# A minibinder against a Thermosynechococcus helix-turn-helix protein

The starting design was a 70-residue minibinder that laid its first and third helices against a helix-turn-helix domain-containing protein from an unclassified Thermosynechococcus. The structures and outcomes described here all came from computational prediction, and none was tested experimentally.

Target sequence: MARPLVLTITESSEELQRRLQHETNARQQERLQMLYWLKQGLVHSCPQIAQLLHCNESSITRWLNAYRQGGLQQLLAVKTPPEPHPPNSDGTVAGTPTRPQRV

Starting design: SSYREVLRFLMYLQFYAVPEVKEDDTEEEIRALVREKARLRGVDMSRRQFETVLSLFIKHVRIERAKAAQ

The predicted pose of the binder on its target:
Amino acid sequence: MARPLVLTITESSEELQRRLQHETNARQQERLQMLYWLKQGLVHSCPQIAQLLHCNESSITRWLNAYRQGGLQQLLAVKTPPEPHPPNSDGTVAGTPTRPQRV
Amino acid sequence: SSYREVLRFLMYLQFYAVPEVKEDDTEEEIRALVREKARLRGVDMSRRQFETVLSLFIKHVRIERAKAAQ
């Protein structure tokens, strides 16, 4: 039985739209898109979001927990497993995630 | 089309295509609009992907119109 998704999103839909329009990192766009759909009432469950974003439901749960704990800043800081990126073929300068480092 | 192309198409509809929907457009007319936009942008979707995109866009149009009527 799917539990109802309970989330309070403090950003307005207009702020989320603005952030989406300026975000160049595809993974960050997915997280912002999730919030926008939830804010607008377009989606209502983790399975639905996972299907739309073509990712595991556990990733959605992890993202929502990060947002509940530390808002948008913490949501956008969630690490993605390493994967090959295509070369910068379209000239887009993505906001490449900066690894937190201890040198 | 890849999943990322489908998601970017949905973002385009969300942010830029709402004004192209006329107030008295039926769901079939909105479907035709979305299909034509996908064709023009080279976005190839499965039937299931298309129905999901269309459903989200129709709900989004309804929400945006309700906000504008405030």

Binder helix 1 ran from the target's L53 and H54, past W37 and Y36, to L20 and Q21. Helix 3 covered the target's L52 and loop residue L42, then made polar contacts with its Q40, S13 and E14. Each step applied a pair of replacements to the baseline, meaning the best design up to that point, and was judged against it.

## Helix 1 and the target's aromatic patch

Step 1 combined Y3K and F15M. Binder Y3 had rested on target H54, and F15 had lain among target Q17, L20, Q21 and Y36. The pair was predicted to be strongly deleterious, and no reliable binding pose emerged. Exchanging two rigid rings for flexible chains may have loosened both ends of the helix.

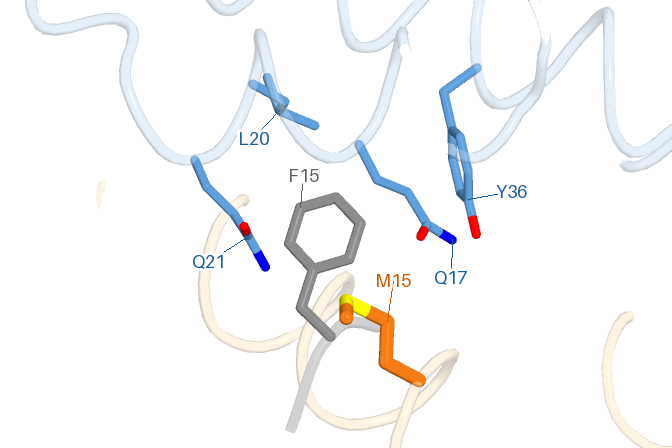
F15M beside target Q17, L20, Q21 and Y36, with the old side chain gray, the new one orange and the target's residues blue. These views use one predicted model apiece and draw its polar contacts as dashes; only those that persist from model to model count as bonds in the text.

Step 2 made L7E, where the leucine had packed against target W37 and L53, and K67S, where the lysine had hydrogen-bonded to target S13 and formed a salt bridge with target E14. The variant ranked far worse and could not be placed with confidence. Burying a carboxylate against hydrophobic side chains is costly, and serine was probably too short for the lysine's partners.

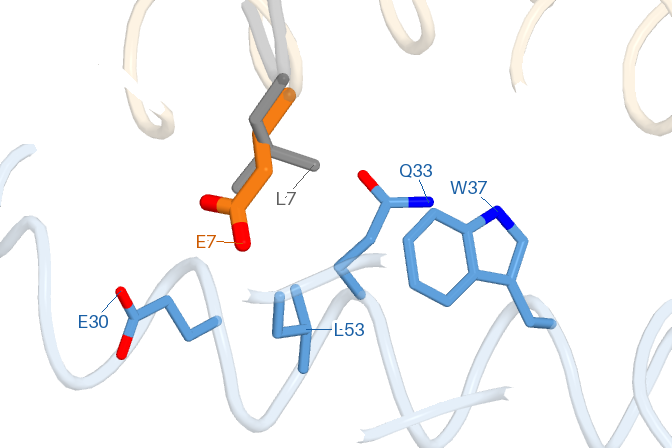
L7E with target E30, Q33, W37 and L53.

Y3R and Q14K followed in step 3. The tyrosine had touched target H54, while the glutamine had hydrogen-bonded to target Q33 and W37 and leaned on Y36. These replacements were predicted to impair binding severely, leaving the pose uncertain. A lysine charge may have been poorly accommodated among the target's rings, although the arginine could also have been responsible.

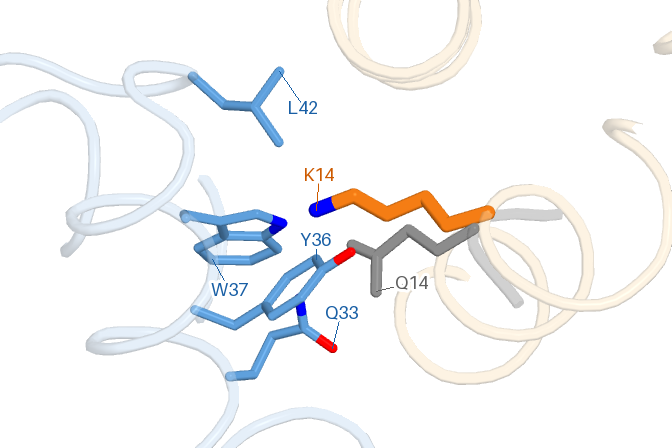
Q14K overlaid on the baseline pose, near target Q33, Y36, W37 and L42.

Step 4 put aromatic residues at the same positions, with Y3W next to target H54 and Q14Y in place of the glutamine that met target Q33, Y36 and W37. The modelled interface deteriorated sharply, and no dependable arrangement was found. Rings offer more surface for packing, but these may have needed more room than was available.

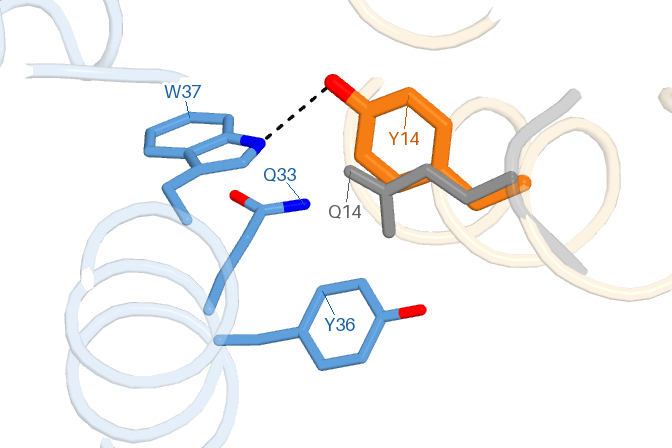
Q14Y with target Q33, Y36 and W37.

In step 5, L10Y replaced a leucine lying on target W37, and L56A replaced one lying on target L42 and L52. The combination was predicted to destabilize the complex greatly. With no trustworthy pose to inspect, crowding by the tyrosine and a cavity left by the alanine both remained plausible causes.

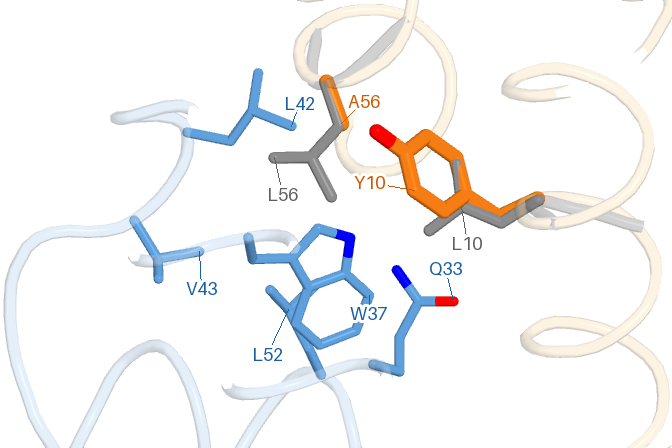
L56A and L10Y overlaid on the baseline pose, with target Q33, W37, L42, V43 and L52.

Step 6 paired L7Y with F15V. Binder L7 had contacted target W37 and L53, and F15 had filled the site around target L20 and Y36. This design ranked much worse, and its placement was unresolved. Tyrosine may have been too bulky for the first site, or valine, which is short and less comfortable in helices, too small for the second.

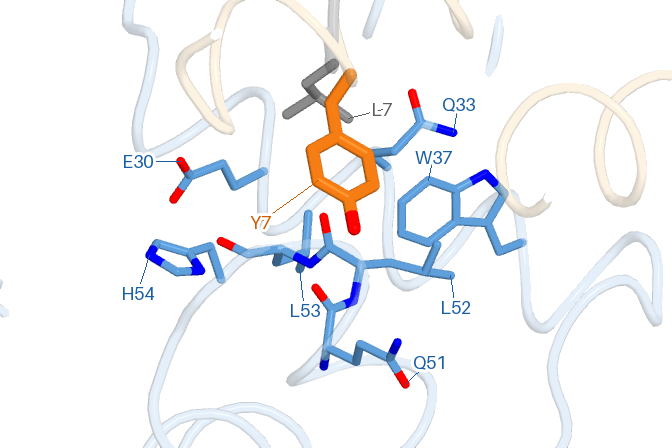
L7Y overlaid on the baseline pose, near target E30, Q33, W37, L53 and H54.

## The rim of the site and target L20

Step 7 introduced Y3F and T52I, at binder positions that had packed on target H54 and L52, respectively. The pair was predicted to be deleterious. F3 touched target L53 as well as H54, I52 stayed on target L52, and binder R4 no longer sat close to the like-charged target R27. These seemingly harmless changes did not explain the decline, and showed that a more hydrophobic interface need not rank better.

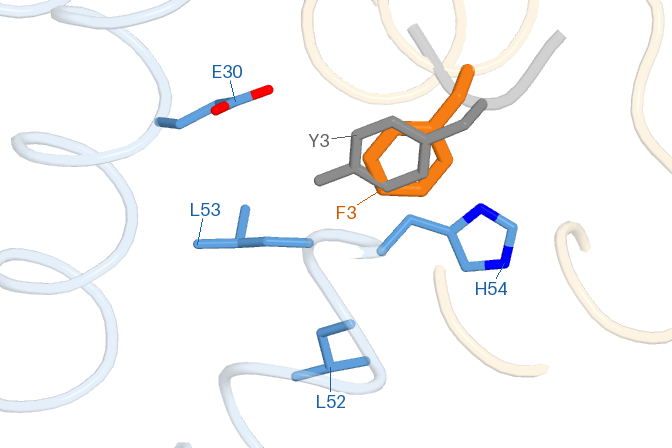
Y3F with target E30, L52, L53 and H54.

Step 8 made R4E and M11S. The arginine had been near the positive charge of target R27, and the methionine had packed on target L20. Predicted binding was badly impaired, with no credible pose. Reversing the charge should in principle have eased the repulsion, but any such gain may have been outweighed by serine's inability to reach the leucine.

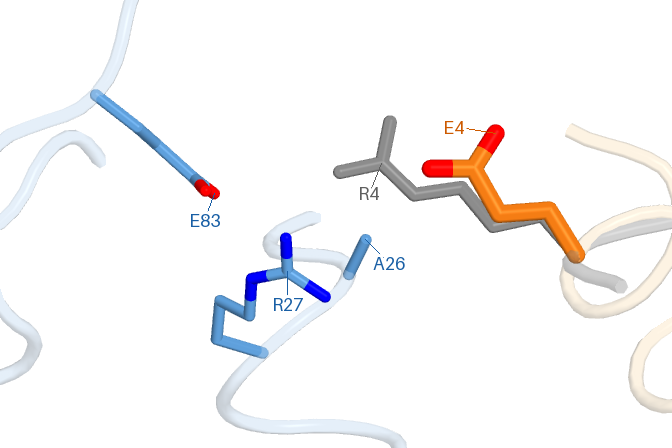
R4E overlaid on the baseline pose, with target A26, R27 and E83.

For step 9, F15H changed the ring lying against target Q17, L20, Q21 and Y36, and K67A removed the side chain that reached target S13 and E14. The result ranked far below the baseline and lacked a well-defined pose. Histidine is more polar than phenylalanine and perhaps suited target L20 poorly, while alanine could offer neither a hydrogen bond nor a charge.

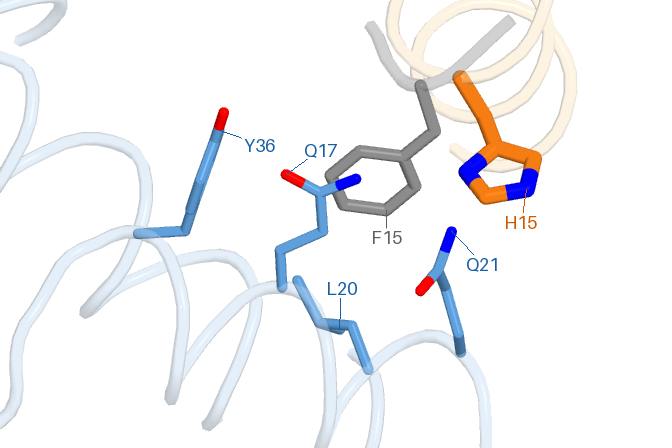
F15H overlaid on the baseline pose, among target Q17, L20, Q21 and Y36.

## Helix 3 and target L42

Step 10 joined M11T to K59L. Binder M11 had rested on target L20, whereas K59 had only grazed target L42. The replacements were predicted to be highly deleterious, and the binder's position became unclear. Threonine, like serine before it, may have been too short for position 11, but the leucine's effect could not be separated from it.

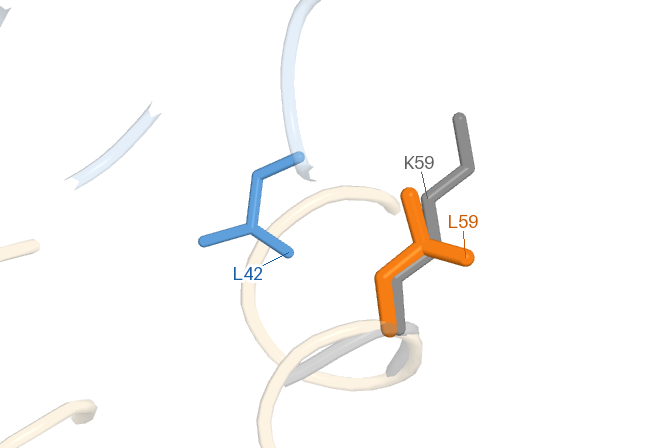
K59L overlaid on the baseline pose, beside target L42.

Step 11 tried H60M with K67S. The histidine had packed against target Y36 and L42, and the lysine had engaged target S13 and E14. The modelled interface deteriorated. M60 kept the contact with L42 but not with Y36, S67 found no lasting partner, and binder E64 lost its hydrogen bond to target Q40. The far end of helix 3 therefore seemed less firmly held.

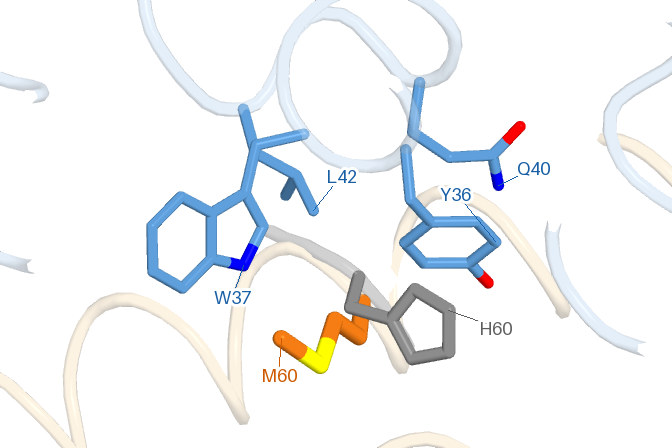
H60M with target Y36, W37, Q40 and L42.

In step 12, L56V shortened a residue spanning target L42 and L52, and K67E reversed the charge that had paired with target E14. Together they were predicted to destabilize the complex substantially. V56 reached only L52, and E67 made no persistent contact. Binder E64 again let go of target Q40, and binder R4 moved from target R27. Thinner packing and repulsion between the glutamates were both possible reasons.

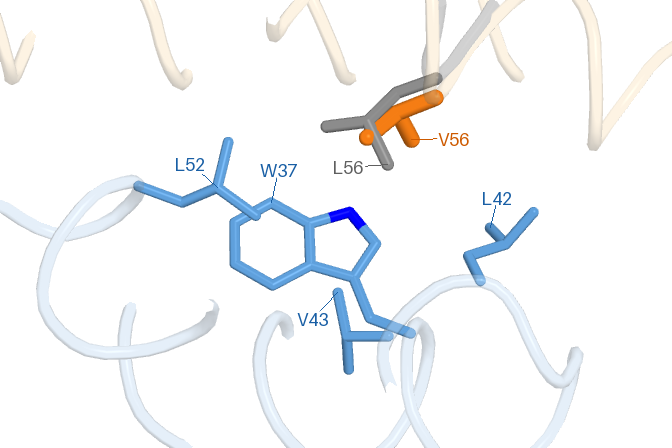
L56V with target W37, L42, V43 and L52.

## The surroundings of target Q33 and the loop

Step 13 combined M11R and Q14I. The methionine had touched target L20, and the glutamine had hydrogen-bonded to target Q33 and W37 while packing on Y36. The pair was predicted to be strongly beneficial and became the baseline. R11 still packed on L20, and also lay along Q33 and hydrogen-bonded to it, while I14 kept the contact with Y36. Elsewhere, binder R4 gained a salt bridge to target E30, and binder H60 left Y36.

The two positions appeared to have traded roles. Arginine's long hydrocarbon stem could stand in for methionine while its tip took over bonding to Q33, allowing a nonpolar residue beside the target's tyrosine. Neither replacement was tested alone, so the credit belonged to the pair.

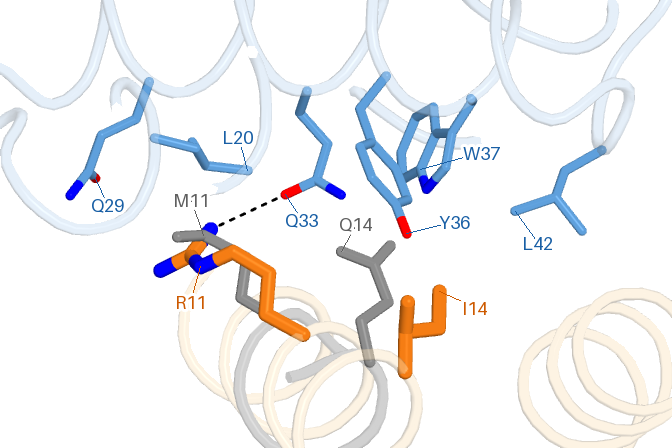
Q14I and M11R with target L20, Q29, Q33, Y36, W37 and L42.

Step 14 made K59D and K67Q. In the new baseline, binder K59 had packed on target L42 and hydrogen-bonded to H44 and the backbone of G41, while K67 had bonded to target Q40. The variant ranked much worse, with no convincing pose. Aspartate is short and cannot donate a hydrogen bond to a backbone carbonyl, which may have weakened the hold on the loop.

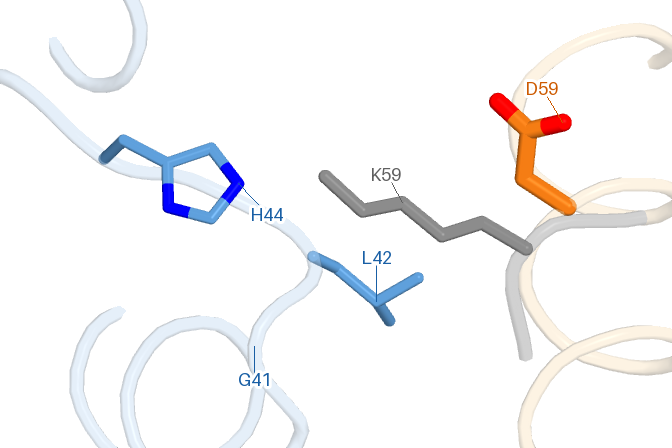
K59D with target G41, L42 and H44.

## Helix 1 from target H54 to Q21

Step 15 applied F15M and I63V. The phenylalanine had sat against target Q17, L20, Q21 and Y36, and the isoleucine had lightly brushed target Q40, G41 and L42. The change was predicted to impair binding greatly. M15 retained only Q17, and V63 just skimmed Q40. Binder R11 also lost its hold on target Q33, and K59 its packing on target L42, suggesting that poorer local fit had disturbed neighboring contacts.

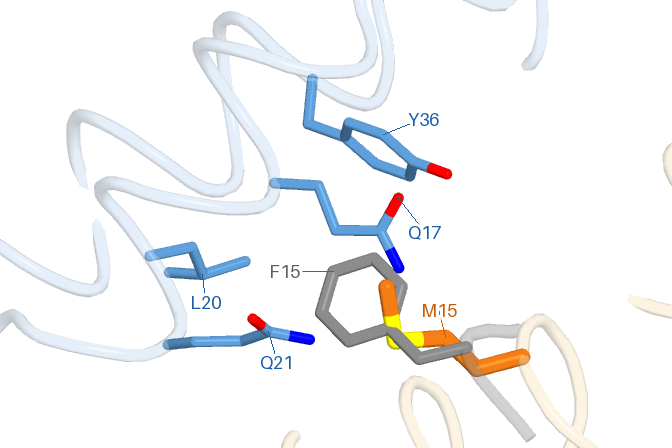
F15M with target Q17, L20, Q21 and Y36.

R11Q and F15Y came in step 16. The arginine had packed on target L20 and Q33 and bonded to the latter, while the phenylalanine had occupied the adjoining site by target Q21. The modelled interface deteriorated severely, and no pose could be trusted. Glutamine may have lacked the reach of arginine, or the tyrosine's hydroxyl may have found no room.

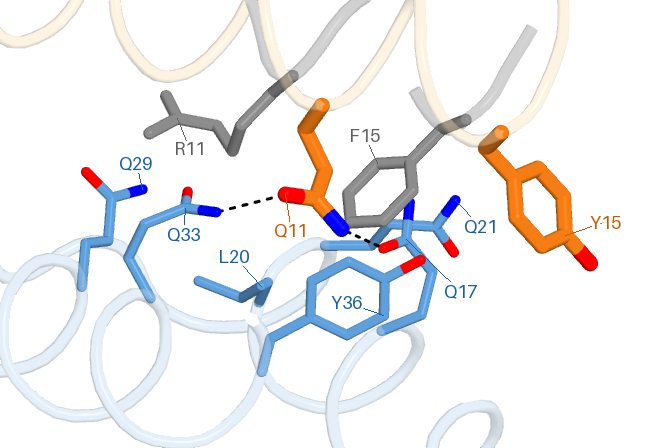
F15Y and R11Q with target Q17, L20, Q21, Q29, Q33 and Y36.

Step 17 paired Y3F with K59Q. In this baseline, binder Y3 had hydrogen-bonded to target E30 and packed on L53 and H54, and K59 had held target G41, L42 and H44. The pair was predicted to be very deleterious, leaving the binding mode in doubt. Phenylalanine lacked the hydroxyl needed for E30, and glutamine may not have reproduced the lysine's loop contacts.

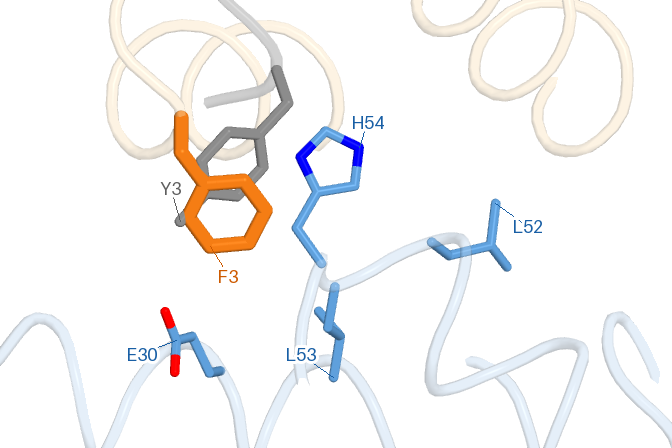
Y3F beside target E30, L52, L53 and H54.

Step 18 tested R4F and F15Y. Binder R4 had touched target A26 and formed a salt bridge with E30, despite the nearby R27, and F15 had packed on target Q17, L20, Q21 and Y36. The design ranked far worse and had no reliable placement. Losing the salt bridge was one possible cause, and the tyrosine, shared with step 16, was another.

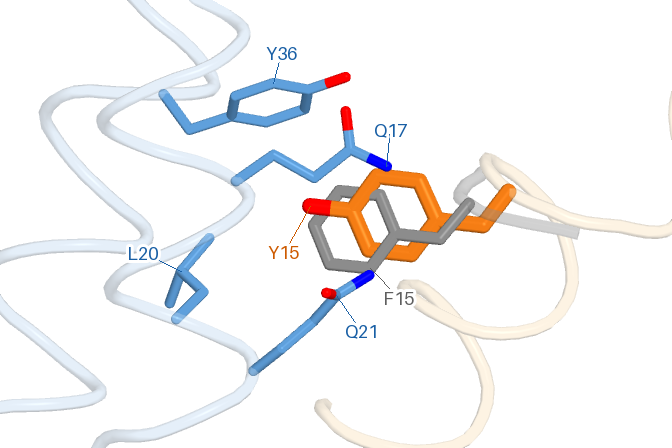
F15Y among target Q17, L20, Q21 and Y36.

Step 19 combined L10Q and F15L. The leucine had lain on target W37, and the phenylalanine on target Q17, L20, Q21 and Y36. The pair was predicted to improve binding and became the baseline. L15 kept Q17, L20 and Q21 but not Y36, while Q10 made only glancing contact with target Q33 and W37.

The pose shifted as well. Binder L7 left target W37, packed on E30 and formed a backbone hydrogen bond with Q33, and binder R11 gained a hydrogen bond to target Q29. Binder Y3 came off target L53, and K59 no longer packed on target L42. Compact, nonpolar leucine may have preserved the useful packing at position 15 while the helix resettled, though Q10 could equally have driven the shift.

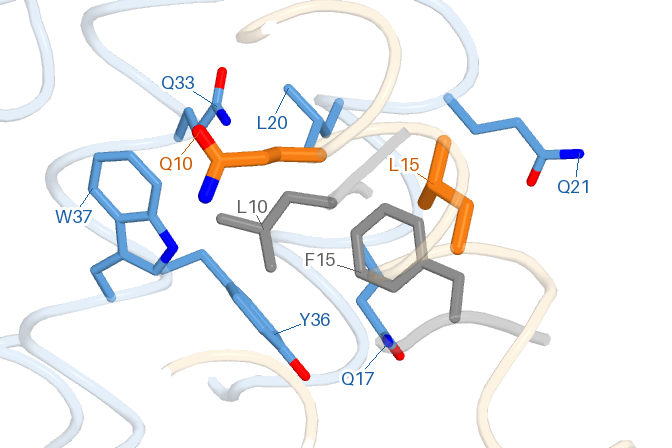
F15L and L10Q with target Q17, L20, Q21, Q33, Y36 and W37.

## What the target wants from a binder

The best design overall carried L10Q, M11R, Q14I and F15L. It ranked far better than the start, and its interface was predicted with confidence.

Final design: SSYREVLRFQRYLILYAVPEVKEDDTEEEIRALVREKARLRGVDMSRRQFETVLSLFIKHVRIERAKAAQ

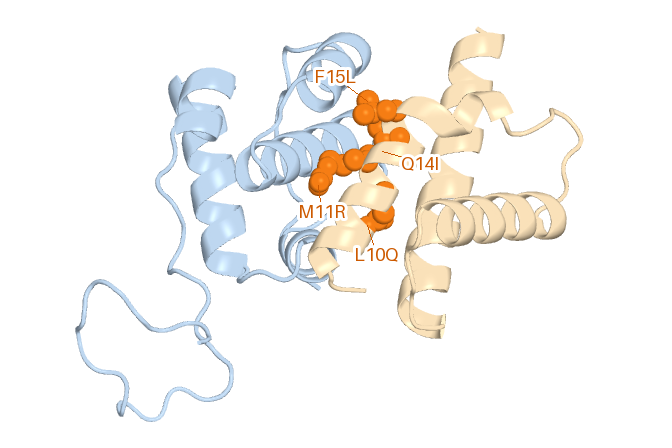
The whole final complex, with the target pale blue, the binder pale orange and the side chains that differ from the start as orange spheres.

On binder helix 1, the predictions favored arginine at position 11, long enough to pack on target L20 and bond to Q29 and Q33, together with nonpolar isoleucine at 14 against target Y36. Position 15 suited leucine or phenylalanine over target Q17, L20 and Q21, and position 10 accepted glutamine alongside L15. Binder L7 on target E30 and L53, Y3 on target H54, and Y16 bonded to target Q21 completed this face.

On helix 3, the favored design kept a full-length leucine at 56 against target W37, L42 and L52, histidine at 60 bonded to target Y36, and isoleucine at 63 on target Q40 and L42. Binder E64 and K67 both hydrogen-bonded to target Q40.

Because replacements always came in pairs, the warnings were tentative. The predictions disfavored designs with shorter polar residues at binder position 11, lysine or tyrosine at 14, glutamate or tyrosine at 7, and methionine, valine, histidine or tyrosine at 15. Designs that trimmed binder L56 or replaced Y3, R4, K59 or K67 also ranked worse. Overall, the modelled target preferred closely fitting nonpolar side chains on its leucines and aromatic rings, with long polar ones reaching its glutamines.